# Tuning an antibody Fv against intestinal fatty acid-binding protein

The surface this antibody covered on intestinal fatty acid-binding protein ran across several β-strands, around a loop, and onto a hydrophobic patch on a neighbouring helix. The light chain (LC) lay along exposed target backbone, while the heavy chain (HC) reached over the adjacent strands, and both met the helix.

Target sequence: MAFDGTWKVDRNENYEKFMEKMGINVVKRKLGAHDNLKLTITQEGNKFTVKESSNFRNIDVVFELGVDFAYSLADGTELTGTWTMEGNKLVGKFKRVDNGKELIAVREISGNELIQTYTYEGVEAKRIFKKE

Starting Fv: VH: EVQLVESGAEVKKPGSSVKVSCKASGDSFSKYAYSWVRQAPGQGLEWMGGISLEYDYTNYAQKFQGRVTITADESTSTAYMELSSLRSEDTAVYYCARIEVLYDKDGFPHLEMAVWGQGTTVTVSS VL: QSALTQPASVSGSLGQSVTISCTGSSSKKGVSHYKSWYQQHPGKAPNLMIYDTNRASGVSNRFSGSKSGNTASLTISGLQAEDEADYYCSSRQFFITYVFGGGTKLTVL

Co-folded model of the target and the binder:
């Protein structure tokens, strides 16, 4: 499947401003700015399994397209929402439990790169991964 | 290759403080992080806190917040844990552990308490 | 307080297999934190045995880790007398912050 593989973060765009807008404190933002996040993505039909390894934590994440999904960000922010496929983009529409505000995550493939775009409260950030 | 050597046993009175040291042998003290874990007699392991010199980061378990202070001295390759306002339930063995990056079979990094000191017995009694 | 639940004790006979479980007390649907296993003999420091499902350096292949959802399992095959010890699971919560399970005393019969 198009997203399948092991992906390592290569570069970020506007990620520190995004983390600041999310209310992440300066100490955690410094950890996040230098984070060497790796993802292993496996898709079987509508089911995704994502292995995440970073300075923050090592977790397995399992979700199904169109099915309600609860997720805790590394800083403890609780999200609810769903992942869907919109064309060839994997689109996550989430709300923060603590304030009800929307967080949009988009994953798309461009050549050998996975581009993850976050949008929150008018701030857009990207994390760009290369396939290993 | 690396060894963590902790300071000797201590007997303390309630209300006092104790400072346990953990000297690391080997190279590159400041590139590692260190945890403090205690164990009361007949009880389980309890994570107290840790320090990362590389990221200038220190954190404590909520139970110990306000009583524990973890520091390090790069010039002597030594981590310290100080516990104040001691009470009898603080009687325990206090371990330091070095946090290392271990790689799994897929090349993913894990931060693990891979090397442990021998433990320091602290007895709090009247 | 422990966020990880282990049985208080397990037992097994020489040469047999035993499995020790470790379950997170509360998890978000579809998110599972990796767990690690430590062995501790009386009067000794803990020793890292398993991180996630991988053996630490120098650990016998009689020790294996597995997981399903928010439950990790340590399996010890070919039980030997020296396997009698306390076993703790642990989970990294954030960066260098950890929690331990309550521990499991293994008795070899």
């Amino acid at each position: 499947m198009a997203f399948d593989g092991t992906w390592k973060v290569d570069r970020n765009e506007n990620y520190e401003k995004f983390m600041e807008k999310m209310g992440i404190n300066v100490v955690k933002r410094k950890l996040g700015a230098h984070d060497n996040l790796k993802l292993t993505i496996t898709q079987e039909g509508n089911k995704f399994t994502v292995k995440e390894s970073s300075n923050f934590r090592n977790i397995d994440v399992v979700f199904e397209l169109g099915v309600d999904f609860a997720y805790s960000l590394a800083d403890g922010t609780e999200l609810t929402g769903t992942w869907t496929m919109e064309g060839n983009k994997l689109v996550g529409k989430f709300k923060r439990v603590d304030n009800g505000k929307e967080l949009i995550a988009v994953r798309e493939i461009s050549g050998n790169e996975l581009i993850q775009t976050y949008t929150y409260e008018g701030v857009e950030a990207k994390r760009i991964f290369k396939k290993e | 290759e690396v060894q963590l050597v902790e300071s000797g046993a201590e007997v303390k009175k309630p209300g006092s403080s104790v400072k346990v040291s953990c000297k690391a042998s080997g190279d590159s003290f400041s590139k590692y992080a260190y945890s403090w874990v205690r164990q009361a007699p007949g009880q389980g392991l309890e994570w107290m806190g840790g320090i990362s010199l590389e990221y200038d980061y220190t954190n404590y378990a909520q139970k110990f917040q306000g009583r524990v202070t973890i520091t390090a001295d790069e010039s002597t390759s030594t981590a310290y844990m100080e516990l104040s306002s001691l009470r009898s339930e603080d009687t325990a063995v206090y371990y330091c552990a070095r946090i290392e990056v271990l790689y799994d079979k897929d090349g993913f990094p894990h931060l693990e308490m891979a090397v442990w000191g021998q433990g320091t017995t602290v007895t709090v009694s009247s | 307080q422990s966020a990880l639940t282990q049985p208080a004790s397990v037992s097994g006979s020489l040469g047999q297999s035993v499995t020790i479980s470790c379950t997170g007390s509360s998890s978000k649907k579809g998110v599972s934190h990796y767990k690690s296993w430590y062995q501790q003999h009386p009067g000794k420091a803990p020793n890292l045995m398993i991180y996630d499902t991988n053996r630490a350096s120098g650990v016998s292949n009689r020790f294996s880790g597995s997981k399903s959802g928010n439950t990790a399992s340590l399996t010890i095959s070919g039980l030997q007398a020296e396997d009698e010890a306390d076993y703790y699971c642990s989970s990294r919560q954030f960066f260098i912050t950890y929690v331990f399970g309550g521990g499991t005393k293994l008795t070899v019969l």

Residues are numbered sequentially along each chain, without an antibody numbering scheme, and those with no HC or LC label belong to the target. Each candidate was made from, and compared with, the best design up to that point, called the reference. All structures and outcomes here were predicted by computation, and none was measured in an experiment.

## 1. LC F95T

LC Phe95, in CDR-L3, rested against Leu31 on the helix and Asn55 in the loop, and its backbone hydrogen-bonded to that of Phe56. With the mutation to threonine, predicted binding was greatly weakened relative to the reference.

Threonine kept the backbone bond and touched Phe56, but lost Leu31 and Asn55. LC Phe94 also came away from Leu31. A short, polar side chain probably could not span the gap between loop and helix, and phenylalanine stayed.

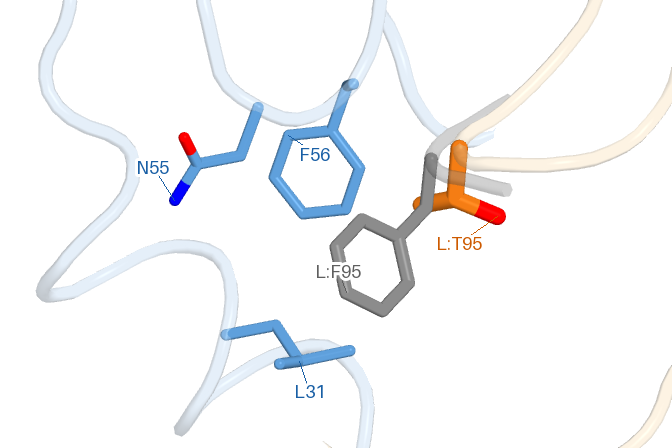
LC F95T with target Leu31, Asn55 and Phe56, showing the old side chain in gray, the new one in orange and the target residues in blue. Throughout, dashed lines are the polar contacts of just the one model drawn; only those that persist from model to model count as bonds in the text.

## 2. LC F95G

This candidate removed the LC Phe95 side chain, which lay against Leu31 and Asn55, altogether. Of the two designs, the reference was predicted to be the better binder by far, and it was kept.

Glycine could not be placed reliably, so its contacts were unknown. It offers almost no hydrophobic surface and makes loops more flexible, either of which may have hurt.

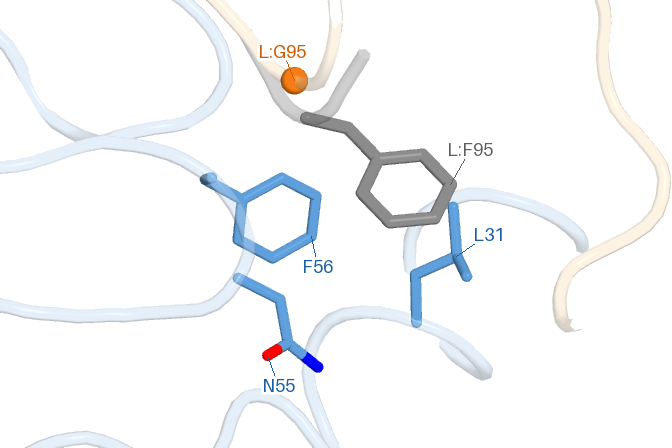
LC F95G with target Leu31, Asn55 and Phe56.

## 3. LC R92A

LC Arg92, also in CDR-L3, hydrogen-bonded to Asn58 and to the backbone of Ser54, Asn55 and Phe56, while lying against Arg57. With alanine there, the modelled Fv appeared to bind much less tightly, and the mutation was dropped.

The model gave no trustworthy position for alanine. A methyl group cannot donate hydrogen bonds, however, so the likely cost was arginine's hold on the target loop.

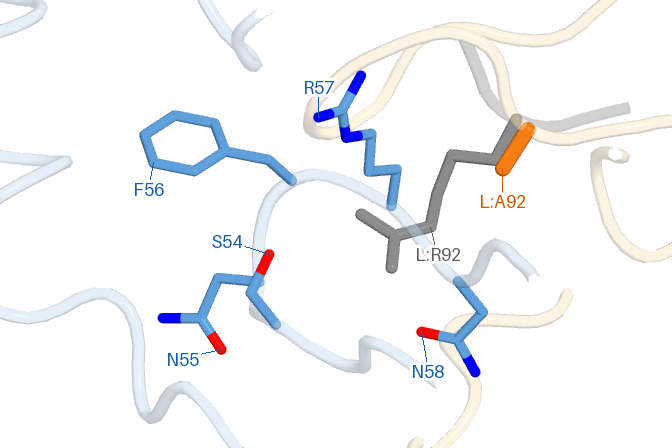
LC R92A with target Ser54, Asn55, Phe56, Arg57 and Asn58.

## 4. LC Y34H

In CDR-L1, LC Tyr34 contacted Lys51, Asn58, Ile59 and Asp60, pairing backbones with Asn58 and hydrogen-bonding to Asp60. The candidate with histidine was a stronger predicted hit and became the reference.

Histidine preserved those hydrogen bonds and sat against Asn58 and Ile59, without pressing on Asp60. The smaller ring may have met the aspartate with less crowding, a reminder that fit can matter more than contact area.

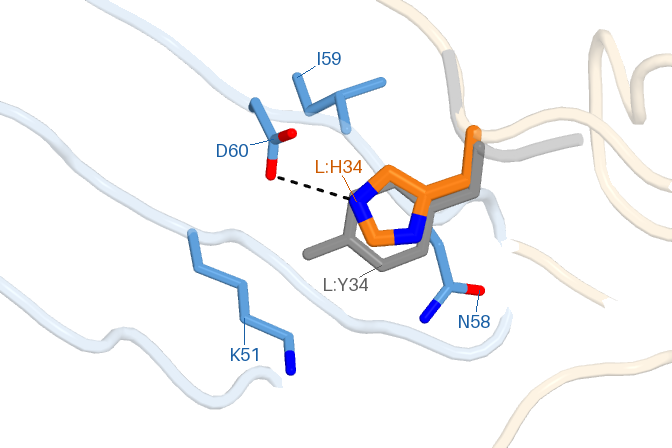
LC Y34H with target Lys51, Asn58, Ile59 and Asp60.

## 5. LC S32T

LC Ser32, in the same loop, made a main-chain hydrogen bond with the backbone of Asp60. Set against the reference, the threonine mutation came out better in the prediction and was carried forward with LC Y34H.

The bond remained, and neighbouring LC Val31 gained contact with Ile59. Threonine's branched side chain might have favoured an extended backbone, but its own contacts did not explain the gain.

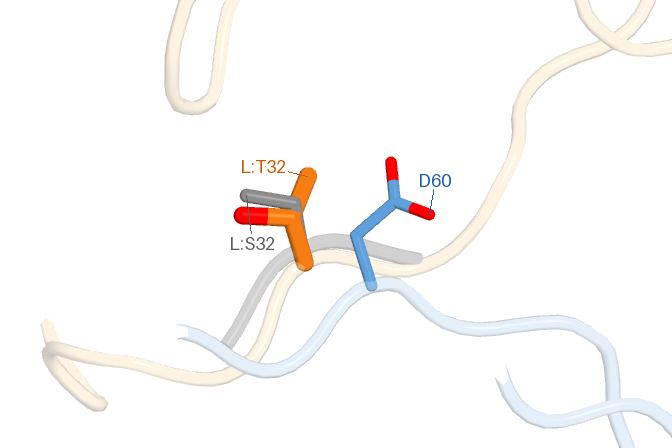
LC S32T with target Asp60.

## 6. HC G107N

HC Gly107, in CDR-H3, hydrogen-bonded through its backbone to Lys38. On mutation to asparagine, predicted binding was essentially unchanged, so the reference stood.

Asparagine made the same bond and added nothing new. The position seemed to work through its main chain, with room for a side chain but no partner for this one.

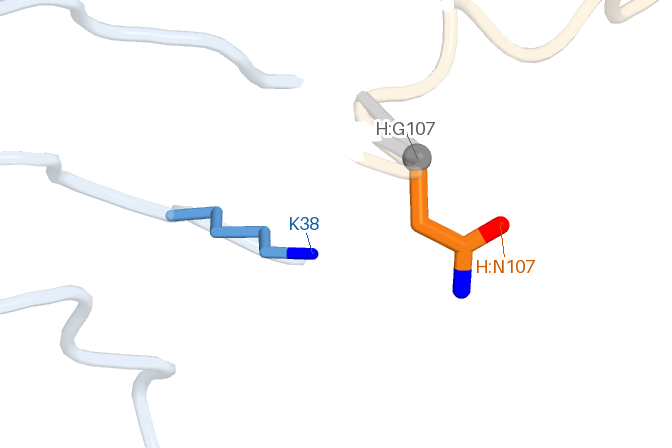
HC G107N with target Lys38.

## 7. LC H34E

In the current reference, LC His34 touched Lys51, Asn58 and Ile59, paired backbones with Asn58 and hydrogen-bonded to Asp60. Between that design and the glutamate variant, the better predicted binder was the reference.

Glutamate held on only to Asn58. LC Val31 gained Val61, but HC Asp106 lost its salt bridge to Lys51 and HC His110 drew away from Asn58. A negative charge so near Asp60 probably unsettled this polar cluster, and histidine was retained.

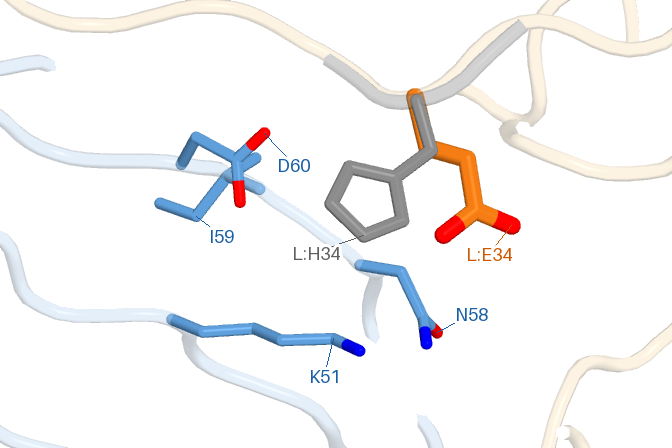
LC H34E with target Lys51, Asn58, Ile59 and Asp60.

## 8. LC R92K

Lysine replaced LC Arg92, which engaged the stretch from Ser54 to Asn58. With this mutation, the Fv was predicted to bind far less tightly, leaving the reference in place.

Lysine touched Phe56 and Arg57 but hydrogen-bonded only to the Asn55 backbone. LC Phe95 lost its backbone bond to Phe56, although it and LC Val31 gained some packing. Positive charge was apparently not enough: lysine's amine cannot reproduce the broad, flat array of donors on arginine.

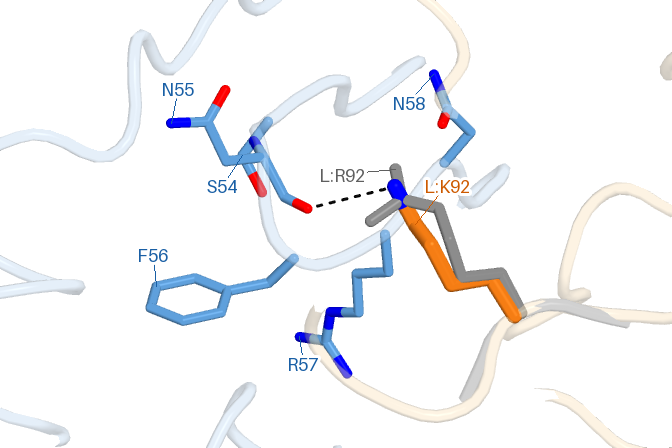
LC R92K with target Ser54, Asn55, Phe56, Arg57 and Asn58.

## 9. HC F108W

HC Phe108, in CDR-H3, lay across the strand residues Thr6, Lys38, Lys51 and Ser53. The candidate with tryptophan was a weaker predicted hit than the reference and was set aside.

Tryptophan kept those neighbours and also reached Leu39, Thr40 and Glu52, so lost contacts were not the explanation. Its bulk may have covered polar groups without replacing their hydrogen bonds to water.

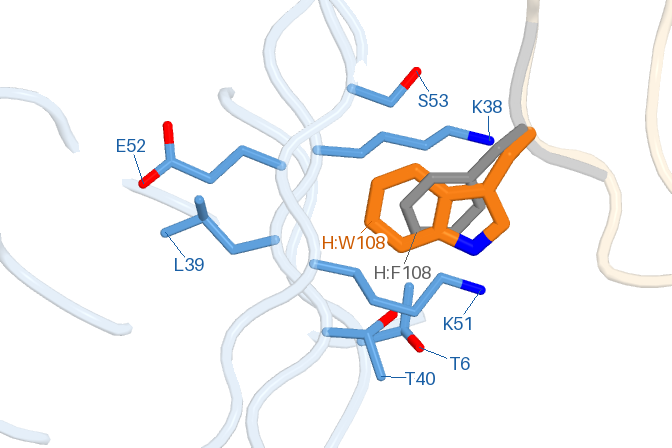
HC F108W with target Thr6, Lys38, Leu39, Thr40, Lys51, Glu52 and Ser53.

## 10. HC P109T

The next CDR-H3 residue, HC Pro109, formed hydrogen bonds from its backbone to Ser53 and Asn58. The threonine mutation was computed to be about equivalent to the reference and was not adopted.

Threonine retained these bonds and added a side-chain bond to Ser53, while HC Phe108 reached Glu52. Elsewhere, HC Tyr55 lost a hydrogen bond to Asn55. That loss, perhaps along with giving up proline's rigidity, could have cancelled the gains.

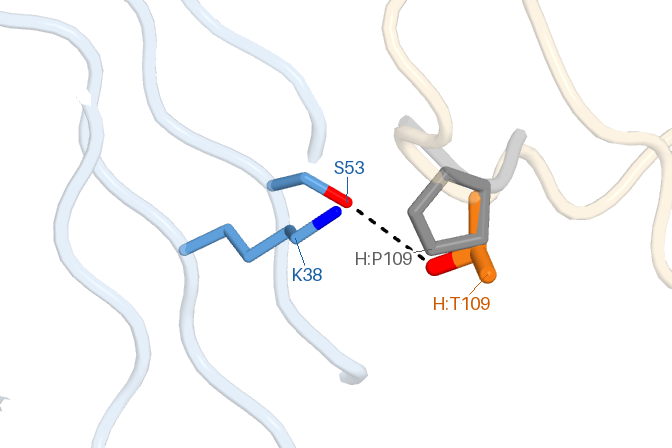
HC P109T with target Lys38 and Ser53.

## 11. LC R92I

Here isoleucine took the place of LC Arg92, the hydrogen-bonding partner of Asn58 and the target loop's backbone. Predicted binding was sharply weakened relative to the reference, so arginine stayed.

Isoleucine touched only Arg57. LC Phe95 again lost its backbone bond to Phe56, merely resting against it, and LC Val31 gained Val61. As with lysine, the pattern suggested that arginine both gripped the target loop and helped align the rest of CDR-L3.

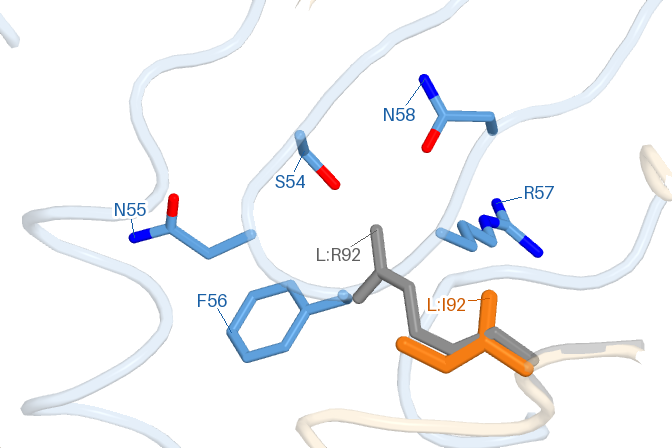
LC R92I with target Ser54, Asn55, Phe56, Arg57 and Asn58.

## 12. LC H34R

Arginine replaced LC His34, which sat among Lys51, Asn58 and Ile59 and hydrogen-bonded to Asp60. Of the two designs, the reference was expected to bind better, and it was retained.

Arginine kept the Asn58 backbone pairing, formed a salt bridge with Asp60, and hydrogen-bonded to Ser53 and the backbone of Glu52 and Ile59. However, HC Pro109 lost its bond to Ser53, and LC Asp52 ended up close to the like-charged Asp60. These indirect costs may have outweighed an attractive set of local contacts.

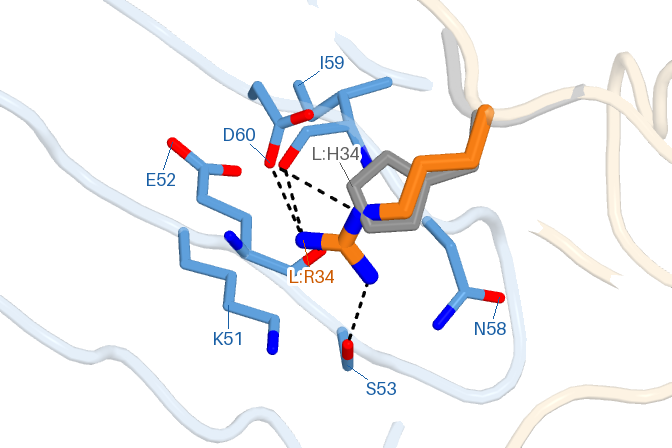
LC H34R with target Lys51, Glu52, Ser53, Asn58, Ile59 and Asp60.

## 13. HC L111H

HC Leu111, in CDR-H3, only grazed Asn55 and Asn58. With histidine there, the modelled Fv appeared to bind about as tightly, and the reference did not change.

Histidine was similarly peripheral, brushing Ser54 and Asn55. LC Arg92 traded its hydrogen bond to Phe56 for simple contact, and LC Phe95 gained Asn55. A side chain so lightly engaged probably contributed little either way.

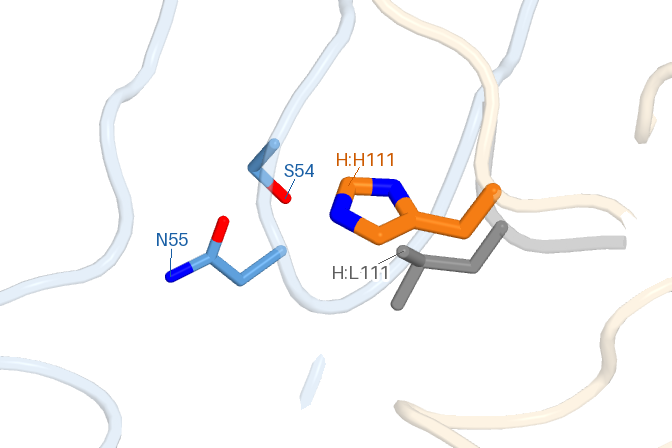
HC L111H with target Ser54 and Asn55.

## 14. LC H34K

This mutation put lysine where LC His34 met Lys51, Asn58, Ile59 and Asp60. The candidate was a weaker predicted hit than the reference and went no further.

Lysine kept the contact and backbone bond with Asn58 but lost the others, including the hydrogen bond to Asp60. Extra packing by LC Val31 and LC Phe95 did not appear to compensate. Taken with glutamate and arginine, this suggested that the site suited a compact polar ring better than a flexible side chain of either charge.

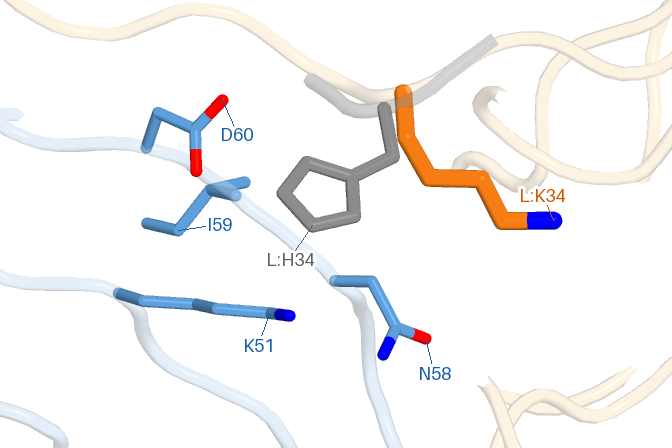
LC H34K with target Lys51, Asn58, Ile59 and Asp60.

## 15. HC F108H

Histidine replaced HC Phe108 over Thr6, Lys38, Lys51 and Ser53. Compared with the reference, the mutation was computed to be better, and it joined LC Y34H and LC S32T.

Histidine gave up Thr6, gained Leu39 and hydrogen-bonded to Thr40 and Ser53. HC Pro109 lost its own bond to Ser53, while LC Phe95 gained Asn55. The imidazole probably suited this surface because it could lie against the lysines while pairing with nearby hydroxyls, a combination neither phenylalanine nor tryptophan achieved.

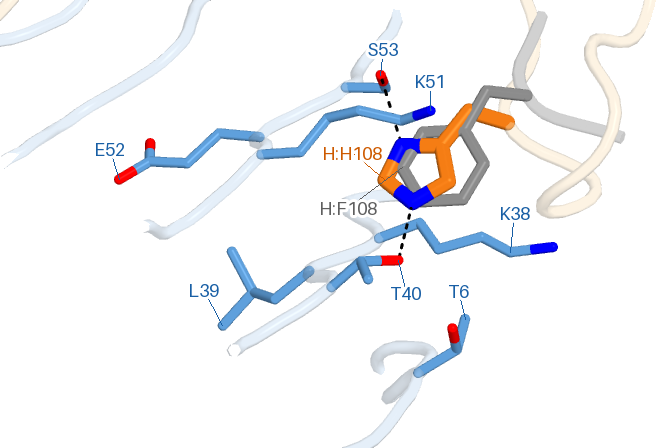
HC F108H with target Thr6, Lys38, Leu39, Thr40, Lys51, Glu52 and Ser53.

## 16. LC T32S

LC Thr32, whose backbone paired with that of Asp60, was returned to serine. Predicted binding was about unchanged relative to the reference, so threonine remained.

The backbone bond persisted. LC Lys28 gained Ala70, and LC Val31 exchanged Tyr71 for Phe69. Threonine's earlier advantage did not reappear, so it may have depended on the rest of the design or reflected variation between predictions.

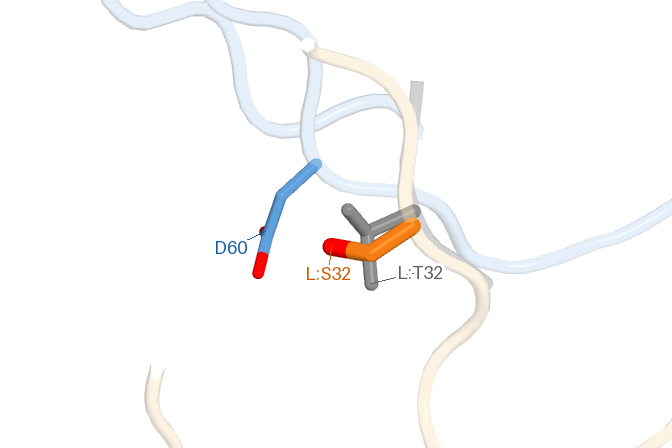
LC T32S with target Asp60.

## The resulting design

The best design overall carried LC S32T, LC Y34H and HC F108H. It was predicted to bind far better than the starting Fv, and its interface was modelled with confidence.

Final Fv: VH: EVQLVESGAEVKKPGSSVKVSCKASGDSFSKYAYSWVRQAPGQGLEWMGGISLEYDYTNYAQKFQGRVTITADESTSTAYMELSSLRSEDTAVYYCARIEVLYDKDGHPHLEMAVWGQGTTVTVSS VL: QSALTQPASVSGSLGQSVTISCTGSSSKKGVTHHKSWYQQHPGKAPNLMIYDTNRASGVSNRFSGSKSGNTASLTISGLQAEDEADYYCSSRQFFITYVFGGGTKLTVL

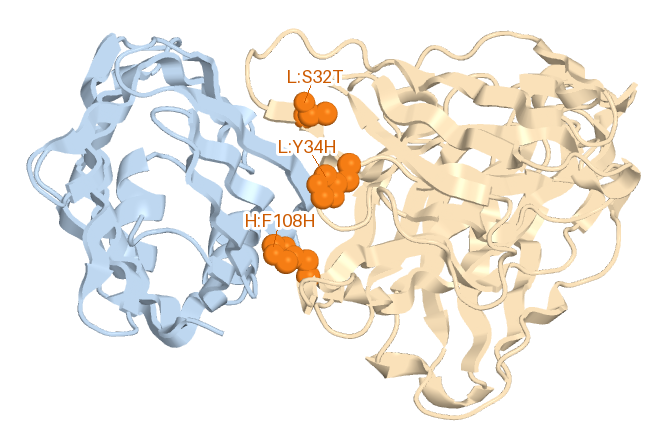
The whole final complex, with the target in pale blue, the binder in pale orange and the side chains that differ from the start as orange spheres.

## What this target wants from a binder

Above all, the predictions favoured keeping the CDR-L3 anchors: arginine at LC 92 to hydrogen-bond along Ser54, Asn55, Phe56 and Asn58, and a large hydrophobic ring at LC 95 to reach Leu31. Every replacement tried at either position carried a large predicted cost, even lysine for arginine.

On the polar strands, they favoured compact rings able to hydrogen-bond, with histidine at LC 34 facing Asp60 and histidine at HC 108 facing Thr40 and Ser53. Around these, the final model retained CDR-L1 backbone pairing with Asn58, Asp60 and Val62, aromatic cover of the helix, and salt bridges to Lys51, Asp60 and Glu78, although most residues supplying them were never varied.

The mutations tried at HC 107, 109 and 111 made little predicted difference, and the preference for threonine at LC 32 was uncertain. Besides disturbing the anchors, the changes the predictions argued against were flexible charged side chains at LC 34 and extra bulk at HC 108, even when they added contacts.